Single replacements in a minibinder against a peptidase M19

The target is a peptidase M19 from Pseudomonadota; the sequence shown may be one domain of it.

Target sequence: MHARKSFASRIGRREFIGGMAAAFFGGSALAEGPRKRGPYADGMSFLPEQPSYIRDSGINLFIADVSKGETDVDANGFKFYHRKFQLCDQSITEAAAHIRTSLPDVDLALSAGDIGKPGRVAAIFQFQGCEPIGTDLSRMQYFREKGLRILQLTHNESNLHATAYTAEQTGRGLSKLGTDGVREMNRIGLIPDVSHASEPTALETVSASTRPVILSHGACRALLNHPRAATDRMIRAVADSGGMFGVFMMSFWLTEDPVPAPVHYVAHIKHAVRVAGLDAVGVANDYPMEGLTANGLPFDNARDTRPNYGEWWDANRARGVPGFGPTPTHAVIPEFNNIHRLPLIHAALLKGGFKPREADKIMGENWTRFFKANLG

Starting binder sequence: DYRDDILDIIKDMPKRELRYFVSQVFEYYEDDKELQDEILDLLKNSGYKEDYDYYKEVKKKLDERS

Everything said here about structure and binding is inferred by computation; none of it has been observed in an experiment.

1. Trial 1 makes the replacement Y2S in the starting design, which serves as the first parent. Y2S is flagged for a possible affinity loss, and a large one, so the parent is kept. Y2 lies near the start of the binder's helix 1, where its ring packs against the target's K176, L177 and D180 and it also hydrogen-bonds to D180. With S2 the model no longer places the binder with confidence, so there are no new contacts to compare. A likely reason is size: serine keeps a hydroxyl but has no ring to cover the target's surface here.

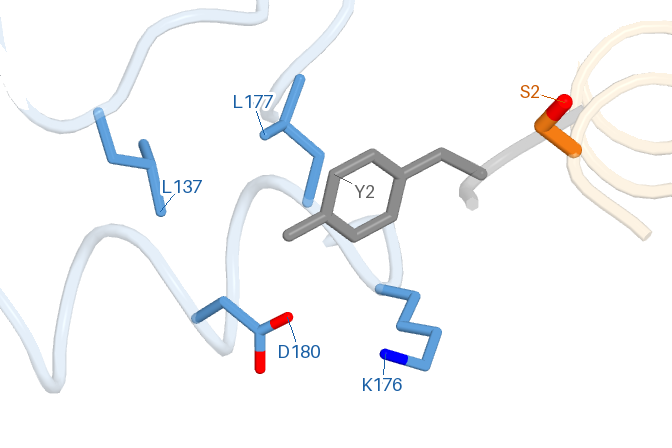
Close-up of Y2S laid onto the earlier design's pose, with the old side chain in gray, the new one in orange and the target's L137, K176, L177 and D180 in blue. Here and below, any dashes link polar atoms that lie close in one sampled model; the text counts only contacts that most of the models share.

2. Trial 2 tests D8Y, also in helix 1. Versus the parent, D8Y is predicted to bind far worse, and it is dropped. In the parent, D8 only grazes the target's R172, and no reliable placement emerges for Y8. The replacement removes a negative charge near a positive residue and adds a bulky ring, but a contact this slight does not explain so large a predicted loss. The cause stays open.

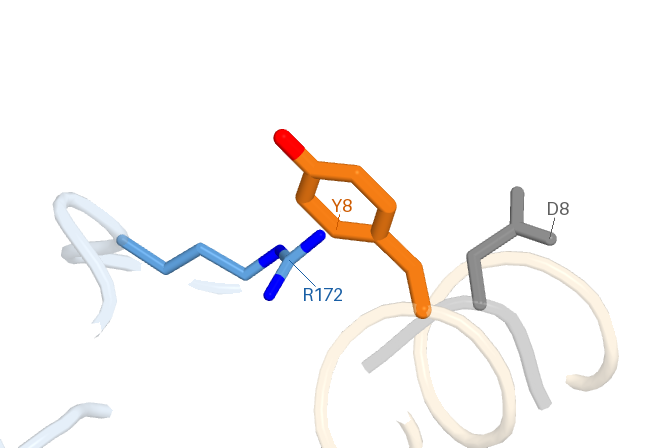
Close-up of D8Y, with the target's R172 drawn.

3. Trial 3 places a proline in the middle of helix 1 with I9P. In the presence of I9P, binding to the target appears greatly diminished in the model, and the parent stands. I9 packs against the target's R172 and S175. The model gives no trustworthy pose for P9, so the fate of those contacts is unknown. Proline generally disrupts a helix when it falls within one, and that probably matters more here than the change of side chain.

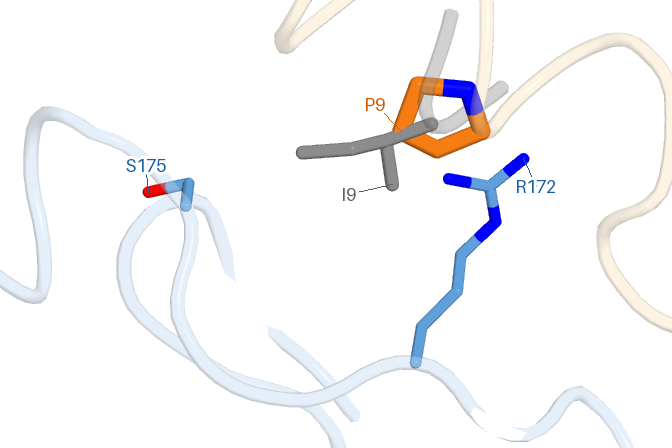
Close-up of I9P, with the target's R172 and S175 drawn.

4. Trial 4 moves to helix 2 with Q24F. Under the Q24F variant, interaction with the target is predicted to be disfavoured, by a plain margin, and Q24 is retained. In the parent, Q24 packs on the target's L160. F24 reaches further, touching H82, E131 and N159 as well as L160, while the binder's Y20 gives up its packing on E131. The added contact therefore does not bring a predicted gain. One possible reason is that three of the four residues F24 meets are polar, and phenylalanine offers them no hydrogen bond.

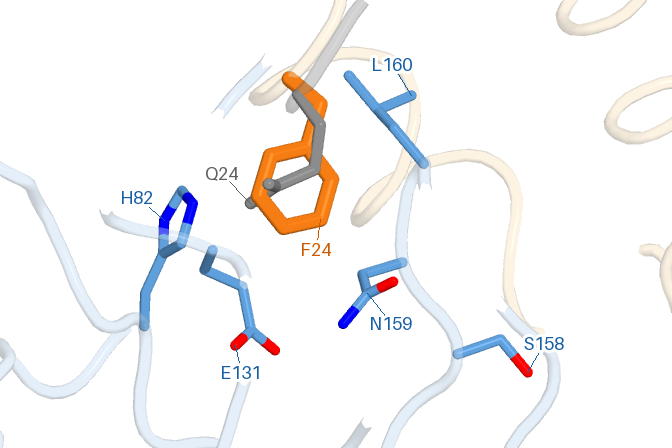
Close-up of Q24F, with the target's H82, E131, S158, N159 and L160 drawn.

5. Trial 5 tries M13D, in the loop between helices 1 and 2. Binding to the target drops, per model, by a plain margin, and M13 remains. M13 sits loosely beside the target's S158 and A167; D13 instead lies at the edge of R172. Elsewhere, the binder's R16 loses its packing on the target's R319. An acid near R172 might be expected to help, so charge does not account for the result. The loss of a greasy side chain may contribute, though the contacts explain it only in part.

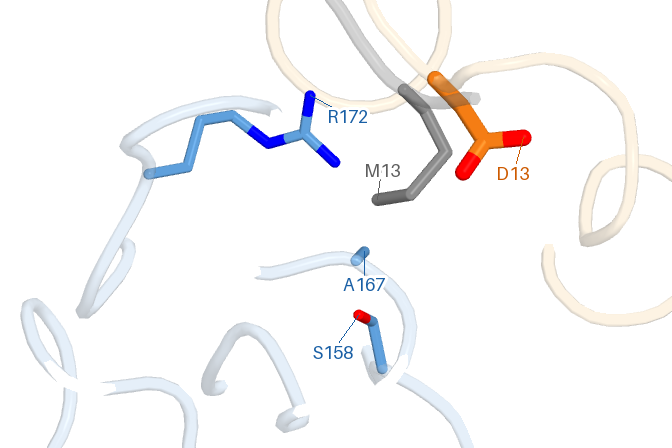
Close-up of M13D, with the target's S158, A167 and R172 drawn.

6. Trial 6 trims a ring in helix 2 with F21A. The flag on F21A is for a possible affinity loss, plain in size, and the parent is unchanged. F21 packs on the target's N159, whereas A21 makes no lasting contact. The binder's Y28 also loses its packing on L160. Some contacts appear in exchange: E17 hydrogen-bonds to the backbone of S158, R19 forms a salt bridge with D72, and E50 packs on D74. These polar gains seemingly do not repay the surface lost with the ring.

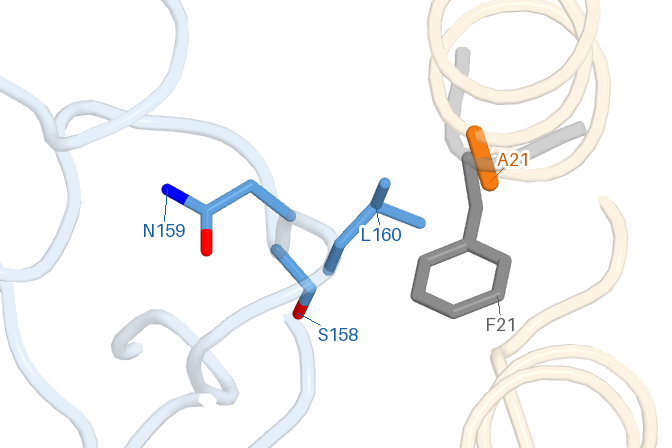
Close-up of F21A, with the target's S158, N159 and L160 drawn.

7. Trial 7 reverses a charge in helix 2 with R16E. Versus the parent, R16E is expected to bind far worse, and R16 stays. The R16 side chain hydrogen-bonds to the backbone of the target's T166 and packs on R319, G320 and V321, while the binder's own backbone at this position hydrogen-bonds to R319. E16 yields no dependable pose. Charge alone does not explain this, since an acid should suit R319 better than an arginine does. Glutamate is shorter, however, and may cover less of this surface.

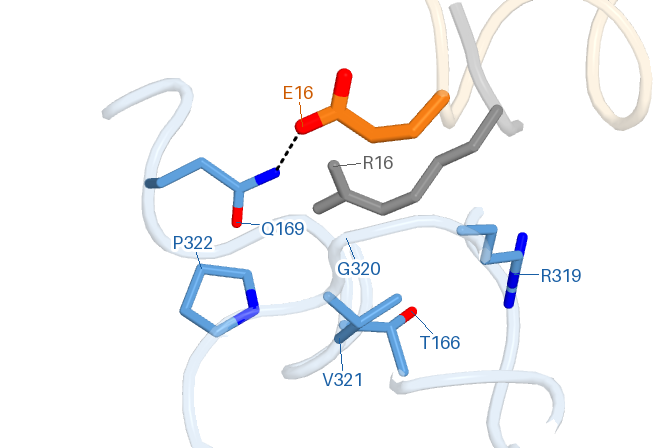
Close-up of R16E, with the target's T166, Q169, R319, G320, V321 and P322 drawn.

8. Trial 8 lengthens an acidic side chain in helix 1 with D12E. In the presence of D12E, binding to the target appears enhanced in the model, by a plain margin, and the design carrying E12 becomes the parent. Both D12 and E12 pack on the target's R172 and form a salt bridge with it, so the local contact is preserved. Around it, the binder's M13 gains packing on T163 and Y28 on E131, while P14 loses A167 and Y20 loses both its packing on H82 and its hydrogen bond to E131. This mixed exchange does not clearly explain the predicted gain.

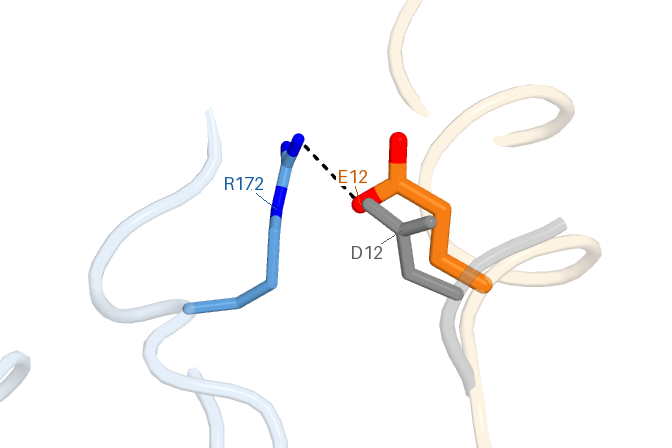
Close-up of D12E, with the target's R172 drawn.

9. Trial 9 returns to position 2, now with E12 in place, and makes the replacement Y2I. Under the Y2I variant, interaction with the target is predicted to be strongly disfavoured, and Y2 is kept. The tyrosine's packing on K176, L177 and D180 and its hydrogen bond to D180 are again replaced by a pose too uncertain to read. Isoleucine is greasy and fairly bulky but cannot hydrogen-bond through its side chain. Since serine, which has a hydroxyl but little bulk, also fares far worse, the site probably needs both features of tyrosine.

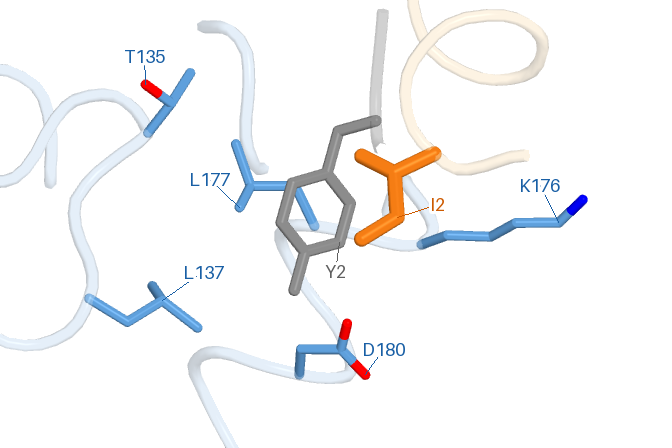
Close-up of Y2I, with the target's T135, L137, K176, L177 and D180 drawn.

10. Trial 10 revisits position 16 with R16Y. Binding to the target rises, per model, by a plain margin, and Y16 joins E12 in the parent. Y16 keeps the side-chain hydrogen bond to the backbone of T166 and the packing on R319, G320 and V321. It adds packing on T166 and P322 and a hydrogen bond to Q169. Nearby, the binder's P14 packs on A167, and E17 hydrogen-bonds to T166 and to the backbone of S158. A broad ring with a polar end plausibly suits this mixed surface better than arginine, or than the shorter glutamate.

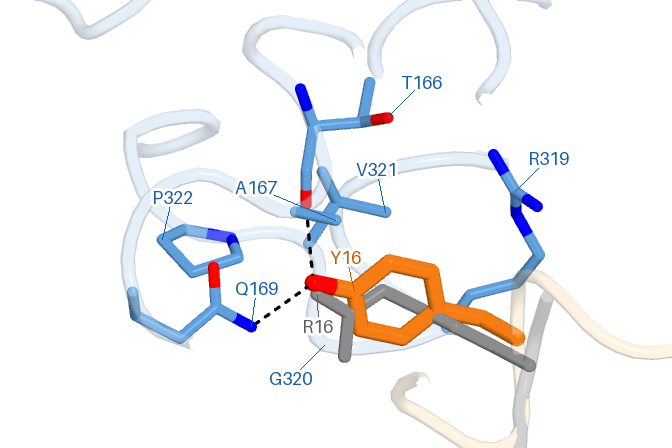
Close-up of R16Y, with the target's T166, A167, Q169, R319, G320, V321 and P322 drawn.

11. Trial 11 revisits position 9 with I9D. This replacement carries a flag for a possible affinity loss, plain in size, and I9 is retained. Packing on R172 and S175 gives way to a salt bridge between D9 and R172, but the whole pose shifts. The binder's Y2 loses its packing on K176 and L177 and its hydrogen bond to D180. Y20 gains packing on H82 and a hydrogen bond to E131, while E17 comes close to the like-charged E157. The new salt bridge seems not to compensate for the contacts lost at Y2.

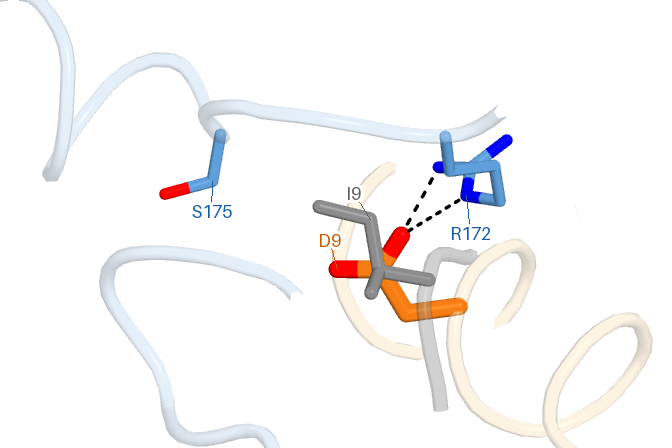
Close-up of I9D, with the target's R172 and S175 drawn.

12. Trial 12 exchanges one aliphatic side chain for another in helix 1 with I6L. Versus the parent, I6L is predicted to bind about equally well, so the parent keeps I6. Either residue packs on the target's L160. With L6, the binder's Y28 also hydrogen-bonds to R139 and its Y48 packs on R319, yet neither addition brings a predicted gain. The near-tie is unsurprising, as isoleucine and leucine are alike in size and greasiness.

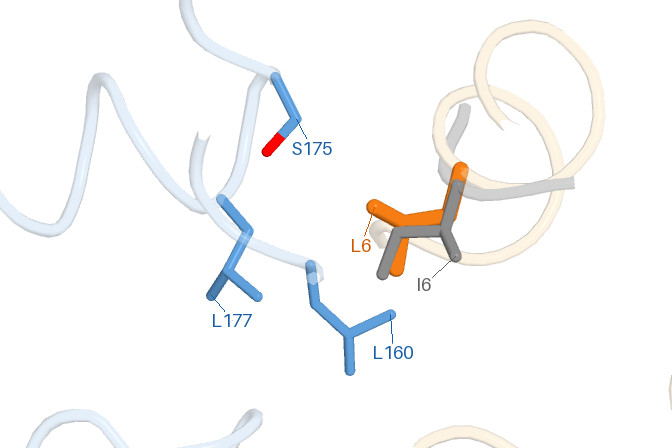
Close-up of I6L, with the target's L160, S175 and L177 drawn.

13. Trial 13 replaces an acid near the end of helix 2 with E27I. In the presence of E27I, binding to the target appears enhanced in the prediction, by a plain margin, and I27 is carried forward. E27 merely skims the target's R83, K84 and F85, whereas I27 packs on F80. The pose shifts as well: E17 forms a salt bridge with R319, Y20 packs on R319, and S23 hydrogen-bonds to D74. In return, Y2 loses its packing on D180, I6 on L160 and M13 on T163. A greasy side chain against an aromatic one is a plausible source of the gain, though the shift may share in it.

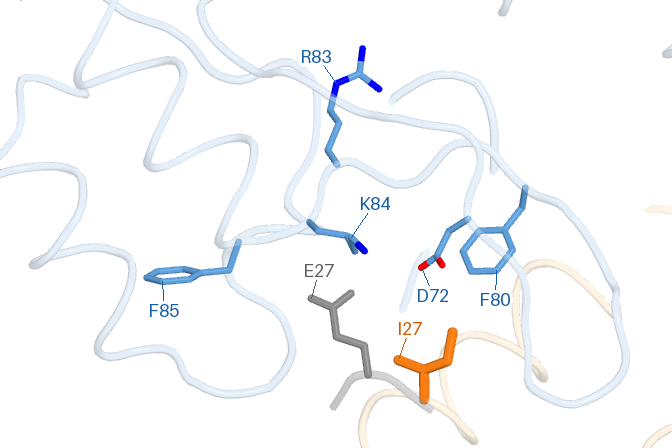
Close-up of E27I, with the target's D72, F80, R83, K84 and F85 drawn.

The best design overall is the one from trial 13, which carries D12E, R16Y and E27I and is predicted to bind far better than the starting design. In its modelled complex, Y16 and I27 hold the contacts described above, while E12 no longer makes a clear contact; the salt bridge to the target's R172 now comes from the binder's D5. Helix 4 also lies against the target's strand and loop around A75, N76, G77 and F78, chiefly through Y54.

Final binder sequence: DYRDDILDIIKEMPKYELRYFVSQVFIYYEDDKELQDEILDLLKNSGYKEDYDYYKEVKKKLDERS

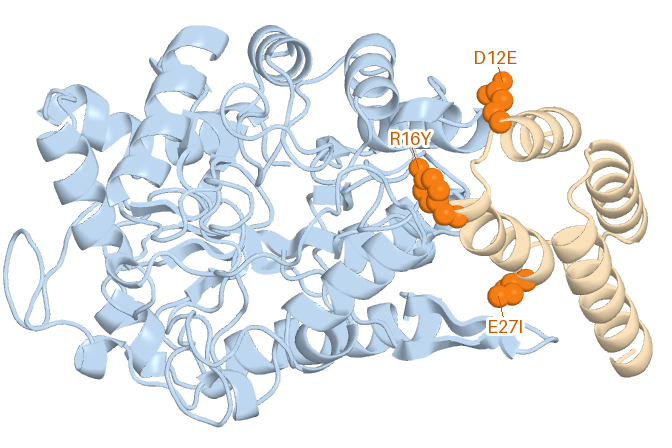
The whole final complex, with the target in pale blue, the binder in pale orange and the side chains that differ from the starting design as orange spheres.

Taken together, the predictions favor a binder that meets this target with well-placed tyrosines and greasy side chains, supported by selected polar contacts. Position 2 calls for tyrosine beside K176, L177 and D180, since neither a small hydroxyl residue nor a greasy one without a hydroxyl will do. Position 16 favors tyrosine over arginine against T166, Q169 and the 319 to 322 stretch, and glutamate should be avoided. Position 9 favors isoleucine; proline and aspartate both do worse, even though the latter gains a salt bridge. Position 21 favors a large ring over alanine near N159, but position 24 favors glutamine over phenylalanine, so aromatic bulk is not welcome everywhere. Position 27 favors a greasy residue facing F80, and position 6 accepts either isoleucine or leucine. Position 12 prefers glutamate to aspartate, and positions 8 and 13 are best left as aspartate and methionine, for reasons the contacts leave unclear. Helix 4 was never varied, so its contacts suggest a role without testing it.